Researcher: What surface of the target, a KOW domain-containing protein, does this 89-residue minibinder cover?

The target sequence is: MEHLMQMRTRFELSQIVVWKGKRGIYKGRVVGLHDDFVFIREIIITSMGIRLPGIIFRVEFEDVIARV

The starting binder is: MKLVEVNLSEKEKRELRRKARIVQRKLKKLAKENGLEVNVIAEVEYGIISIFAYPKDGSGPVKEIRFKNTDDIDYIVKEGKKLIKIAAQ

Co-folded model of the target and the binder:
């Protein structure tokens, strides 16, 4: 079913999400909402547990697999 | 820039958010004139303001720049205008 507009309403700015990218599973914080996709600041966790910001990804709503 | 998570006070968070709103207001007209959306986001978890711009139809690459919470508003706006002009090419 195409519920893209309903999925869009389930996202909020600053929300932590997990999404499926080309090379694996990524985590990030929502920084923008568009009609067809969400913009996410990647959160990179170093081996010491430090969280660093990555780049901003443009992610299809259907590729978001969890909201934390 | 390399950033780590910080623990801003509630006052510091409010100040960063206010700053971001001012910057966004000052960039909105130029972005619109160039067919762009501009987002100015207070990322309080890192103590930064990020600016990113993209065409209104959501196409093309996302262009972004980041600023420390200590950077002056006028400087942030000046650099934001440069970003908009570059993104509009």
């Amino acid at each position: 079913m195409e519920h893209l507009m309903q999925m869009r309403t389930r996202f909020e700015l600053s929300q932590i999400v997990v999404w499926k990218g080309k090379r694996g599973i990524y985590k990030g914080r929502v920084v923008g909402l568009h009609d067809d996709f969400v913009f996410i600041r990647e959160i990179i966790i170093t081996s010491m547990g430090i969280r660093l910001p990555g780049i901003i990804f443009r992610v299809e709503f259907e590729d978001v697999i969890a909201r934390v | 820039m390399k950033l780590v998570e910080v623990n801003l006070s509630e006052k510091e968070k409010r100040e960063l958010r206010r700053k971001a709103r001012i910057v966004q207001r000052k960039l909105k007209k130029l972005a619109k004139e160039n067919g762009l959306e501009v987002n100015v986001i207070a990322e309080v978890e890192y103590g930064i303001i990020s600016i990113f711009a993209y065409p209104k139809d959501g196409s093309g690459p996302v262009k972004e720049i980041r600023f420390k919470n200590t950077d002056d508003i006028d400087y942030i706006v000046k650099e934001g205008k440069k970003l908009i002009k570059i993104a509009a090419q």

Modeller: It covers a face of strands and adjoining loops, where the target's hydrophobic V31, F39, P53 and I56 lie among the positively charged R29, R41, R51 and R58. Every structure and outcome here comes from computation, not from measurement. Each variant is compared with the reference, the best design so far.

Researcher: Binder L3 lies in a loop against target P53. What does L3→K do?

Modeller: Predicted binding is essentially unchanged, so L3 stays. The lysine only grazes target R51, L52 and P53, while binder E5 gains a salt bridge to target R29, which may offset the lost packing.

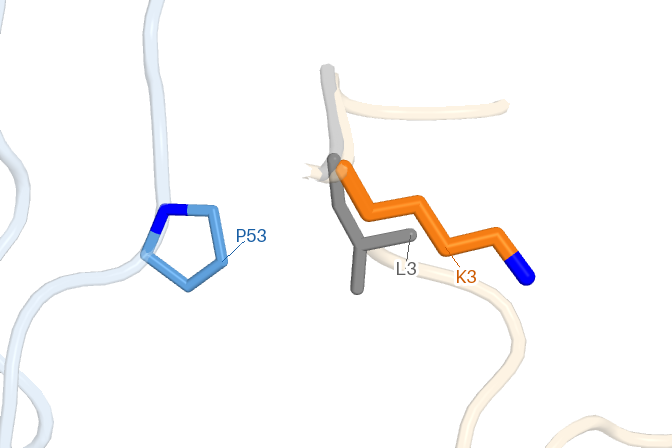
L3→K beside target P53, with the old side chain gray, the new one orange and the target blue. In every panel, a dashed line is a polar contact in that particular model; the discussion ignores those that don't recur across predictions.

Researcher: On the binder's second strand, F52 touches target V31, F39 and I56, and Y54 rests on target F39. What about F52→R with Y54→F?

Modeller: The calculation strongly disfavors the pair and yields no reliable pose. Putting a charge on a hydrophobic patch ringed by arginines is a likely cost, though neither substitution is tested alone.

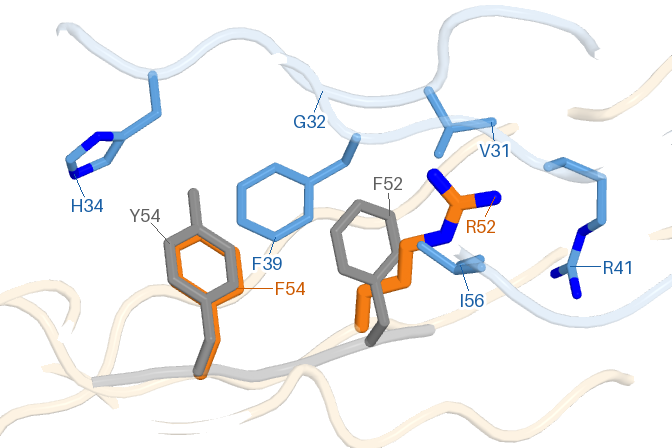
F52→R and Y54→F, overlaid on the reference pose near target V31, F39 and I56.

Researcher: Binder loop residue Y46 also leans on target P53. How does Y46→H fare?

Modeller: Predicted affinity is lower, and the binder's placement is uncertain. The smaller, more polar histidine ring probably covers the proline less well.

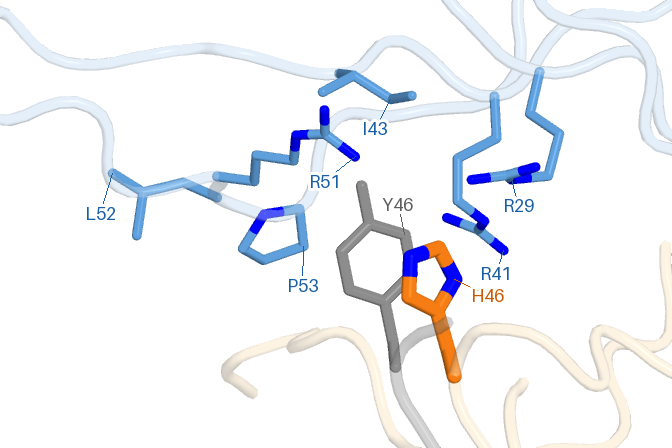
Y46→H with target R51, L52 and P53.

Researcher: Binder Y54 touches target F39, while third-strand E64 pairs with target R41 and lies against I56. What happens with Y54→N and E64→Y?

Modeller: Predicted binding is weaker, with no dependable pose to inspect. The variant removes both an aromatic contact and a salt-bridging acid, and either loss could matter.

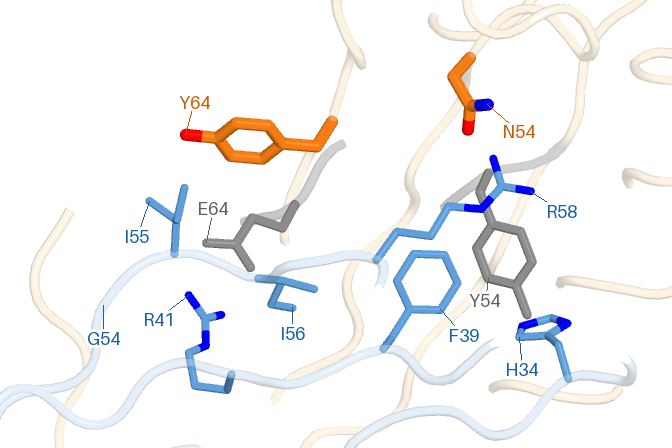
Y54→N and E64→Y with target F39, R41 and I56.

Researcher: Binder E5, in a loop, forms a salt bridge with target R51, as first-strand E43 does with target R41. What about E5→W with E43→F?

Modeller: Predicted affinity is far lower. The new contacts cannot be trusted, but replacing two acids plausibly spoils the charge match with this basic surface.

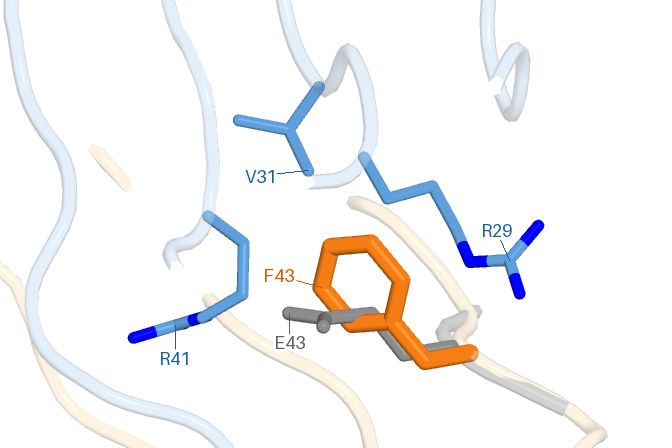
E43→F, overlaid on the reference pose near target R29, V31 and R41.

Researcher: And E5→L with F52→W, changing the binder's partner for target R51 and its ring on target V31, F39 and I56?

Modeller: This variant is heavily disfavored by the calculation and has no clear docking position. Leucine cannot form the salt bridge, and tryptophan may be too bulky, but their effects cannot be separated.

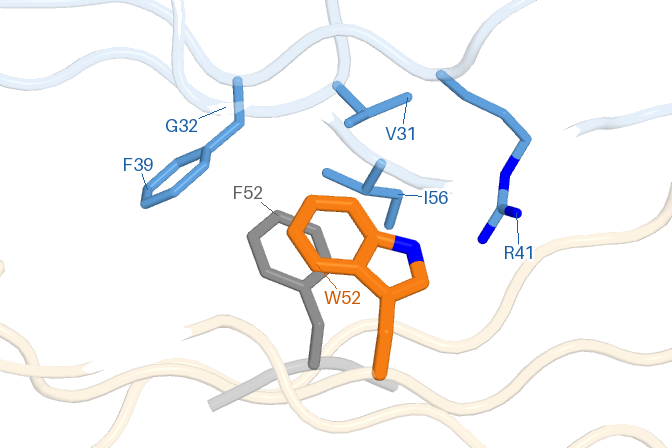
F52→W with target V31, F39 and I56.

Researcher: Binder L3 and E5 touch target P53 and R51, respectively. What comes of L3→V with E5→I?

Modeller: Much weaker predicted binding, so the starting design remains the reference. No trustworthy contacts are available to explain it. The lost charge may matter, or two beta-branched side chains may suit this stretch poorly.

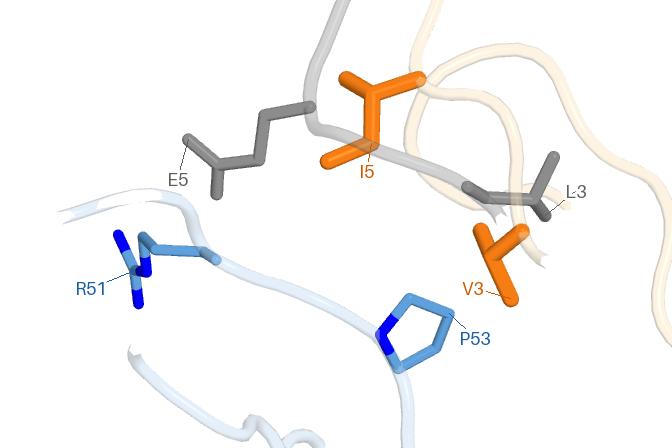
L3→V and E5→I, overlaid on the reference pose near target R51 and P53.

Researcher: Binder D57 sits in a loop and only brushes target H34. What does D57→G do?

Modeller: Predicted binding is stronger, and this variant becomes the reference. The pose shifts, and the G57 backbone hydrogen-bonds to target R58. Binder Y54 now also lies against that arginine, binder L3 reaches target R41, and binder E45 hydrogen-bonds to target S14. In exchange, binder F52, G60 and V62 lose contacts with target V31, R58 and F39, respectively. Glycine's flexibility probably lets the loop settle around the arginine.

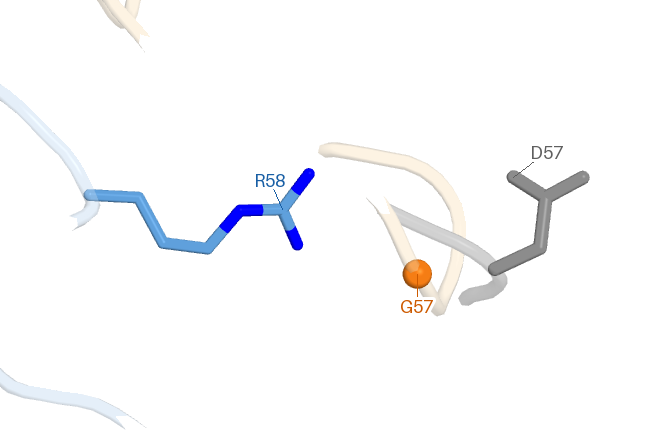
D57→G near target R58, with the previous binder overlaid on the new pose.

Researcher: In this reference, binder E5 has no consistent contact with the target. What about E5→D?

Modeller: Predicted affinity is about the same, and E5 is kept. Aspartate finds no lasting partner either, and shortening a free side chain while keeping its charge presumably changes little.

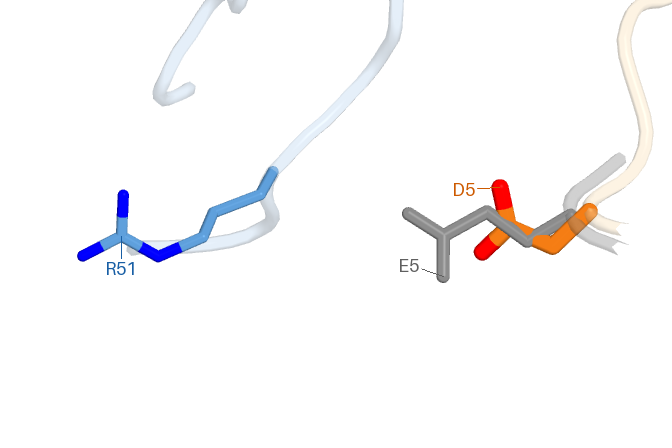
E5→D with target R51.

Researcher: Binder E43 touches target V31 and pairs with R41. Binder E45, in a loop, pairs with target R29 and hydrogen-bonds to S14. How do E43→F and E45→Q fare together?

Modeller: Predicted binding is far weaker, and no reliable pose emerges. Neither replacement can form a salt bridge, which again suggests that the target's arginines need acidic partners.

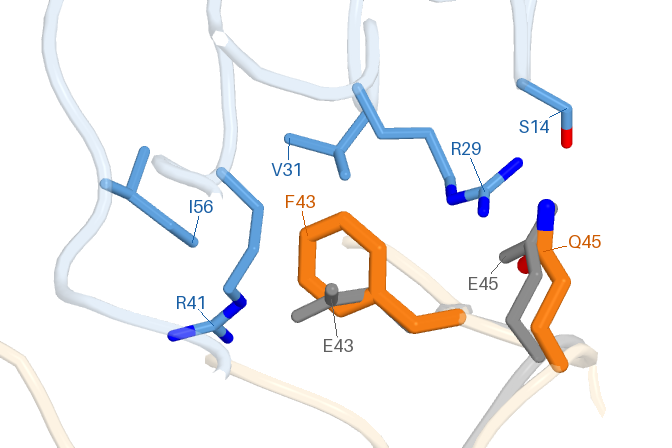
E43→F and E45→Q, overlaid on the reference pose near target S14, R29 and R41.

Researcher: In the binder's loop, the G58 backbone bonds to target R58, which S59 only skims. What about G58→D with S59→G?

Modeller: The calculation disfavors them. Both contacts persist, and binder S50 even gains a hydrogen bond to target R41, so the contacts don't explain the result. The loop may prefer glycine's freedom at position 58.

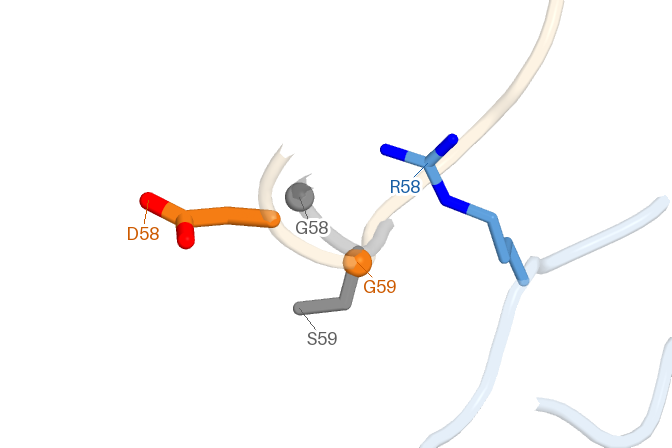
G58→D and S59→G with target R58.

Researcher: Binder loop residue P61 rests on target F57, and binder E64 engages target R41 and I56. What follows from P61→L with E64→D?

Modeller: Lower predicted affinity. Yet leucine touches target I55 as well as F57, and aspartate keeps both of glutamate's partners. The cost may lie in lost proline rigidity or the acid's shorter reach.

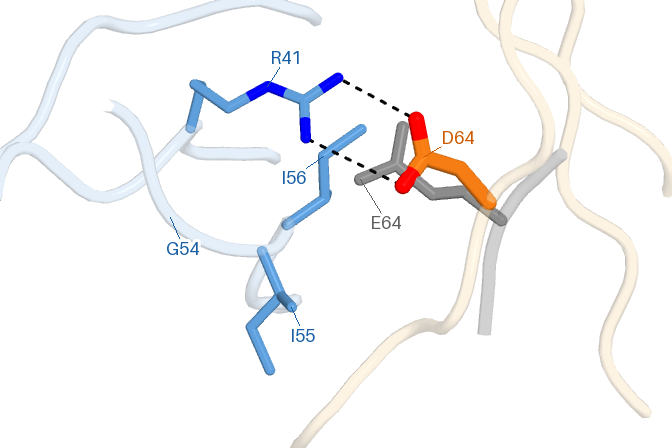
E64→D with target R41 and I56.

Researcher: Binder I41, on the first strand, sits against target V31. What does I41→Y do?

Modeller: Predicted binding weakens. Tyrosine keeps target V31, reaches G32 and hydrogen-bonds to H34, so added contacts are no guarantee of improvement. The ring may be too large for close seating.

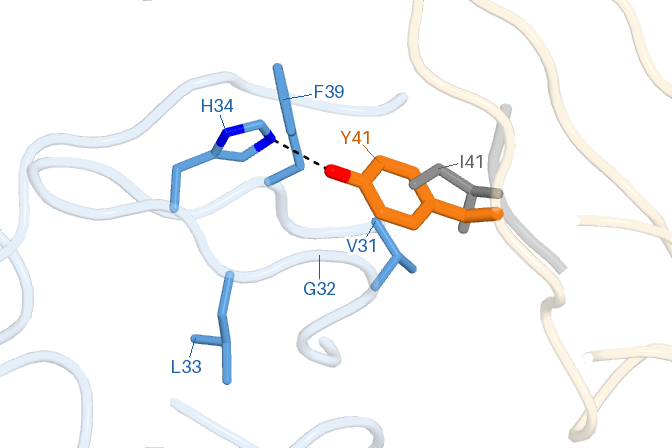
I41→Y with target V31, G32 and H34.

Researcher: With binder I41 on target V31, and binder F52 on target F39 and I56, what about I41→L plus F52→V?

Modeller: The pair is favored by the calculation and joins D57→G in the reference. Both new side chains lie against target F39. Binder E45 adds packing with target S14, and binder S50 hydrogen-bonds to target R41. Compact hydrophobic groups may let the strands fit more closely, though neither substitution can take the credit alone.

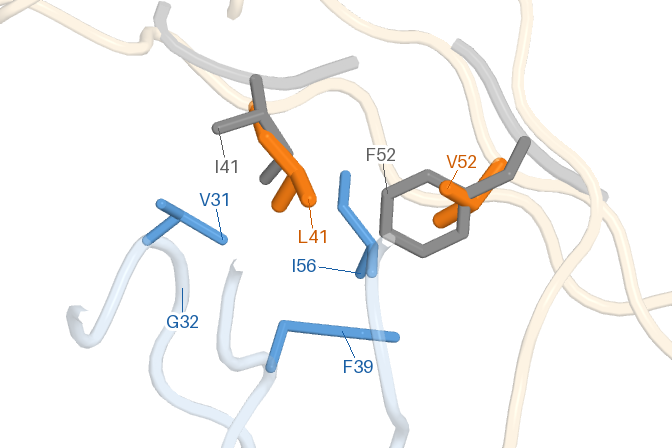
I41→L and F52→V with target V31, F39 and I56.

Researcher: Binder L41 now touches target F39, and its neighbor A42 hardly reaches target V31. How does L41→M with A42→M compare?

Modeller: Predicted affinity is lower. Binder M41 spreads over target V31, G32 and F39, while M42 remains marginal. Binder V62 regains target F39, but binder E45 loses its packing with target S14. Like tyrosine, methionine at 41 extends to target G32, hinting that extra reach is unhelpful, although M42 could also be responsible.

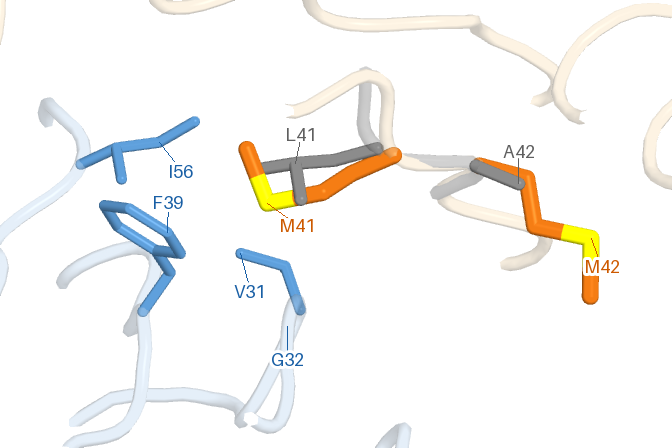
L41→M and A42→M with target V31, G32 and F39.

Researcher: What about P61→T, at the binder proline that rests on target F57?

Modeller: Predicted binding is much weaker. The binder adopts a different pose, in which threonine has no stable target contact. Proline likely supplies both packing and loop shape, which would also fit the result for the variant containing P61→L.

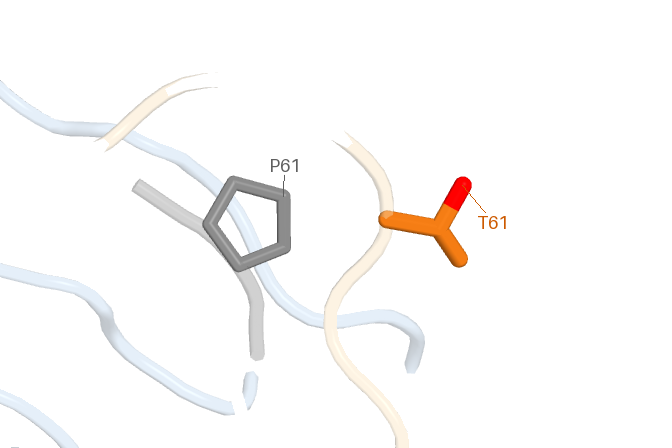
P61→T, with the previous binder overlaid on the new pose.

Researcher: On the binder's second strand, S50 hydrogen-bonds to target R41, while I51 has no regular target contact. What do S50→A and I51→V do?

Modeller: Predicted affinity is higher, and both substitutions enter the reference. Alanine only grazes target R41 and I56, valine still makes no steady contact, and binder E45 loses its packing with target S14. These contacts don't account for the gain. Removing the hydroxyl might leave target R41 freer to pair with the binder's acids, or valine might suit the binder's own fold.

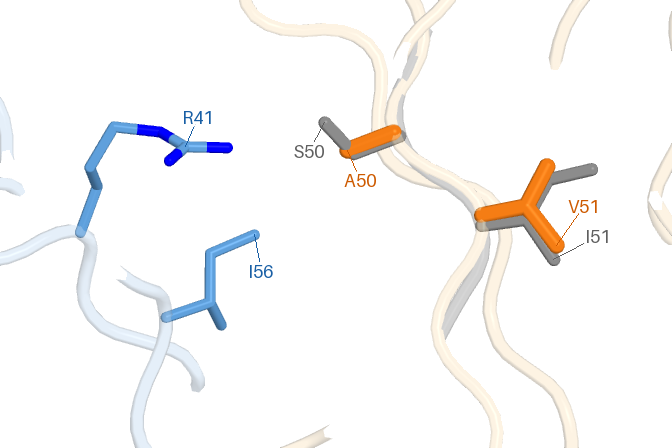
S50→A and I51→V with target R41 and I56.

Researcher: Which design is best overall?

Modeller: The one carrying I41→L, S50→A, I51→V, F52→V and D57→G. Its predicted binding is far stronger than the starting design's, and its interface is modelled with confidence.

Its sequence is: MKLVEVNLSEKEKRELRRKARIVQRKLKKLAKENGLEVNVLAEVEYGIIAVVAYPKGGSGPVKEIRFKNTDDIDYIVKEGKKLIKIAAQ

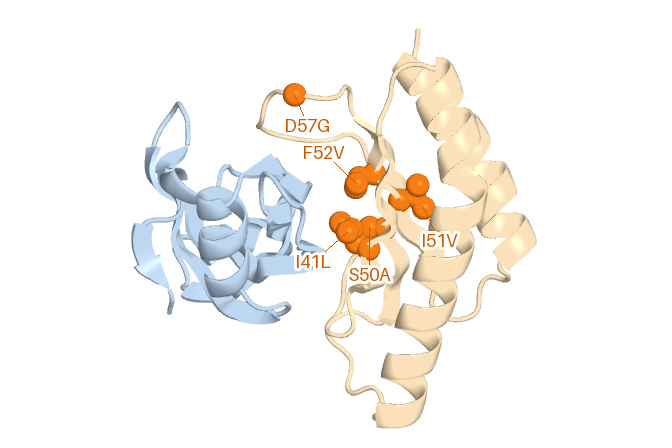
The final complex, with the target pale blue, the binder pale orange and side chains that differ from the start as orange spheres.

Researcher: What does this target want from a binder?

Modeller: The predictions favor a compact hydrophobic center bordered by acids. Binder L41 and V52 cover target F39, with L41 also on V31. Binder E43 and E64 pair with target R41, and binder E45 with target R29. Rings cover the edges: binder Y46 on target P53, binder Y54 on target F37, F39 and R58, and binder P61 on target F57.

They also favor a glycine-rich loop that binds through its backbone. Binder P55, G57, G58 and G60 hydrogen-bond to target R58, and binder V62 pairs backbone to backbone with target I56.

Single substitutions argue against tyrosine at binder position 41, histidine at 46 and threonine at 61. Less certainly, because the substitutions come in pairs, the predictions disfavor removing the salt-bridging acids, putting arginine or tryptophan at 52, and giving up the glycine at 58.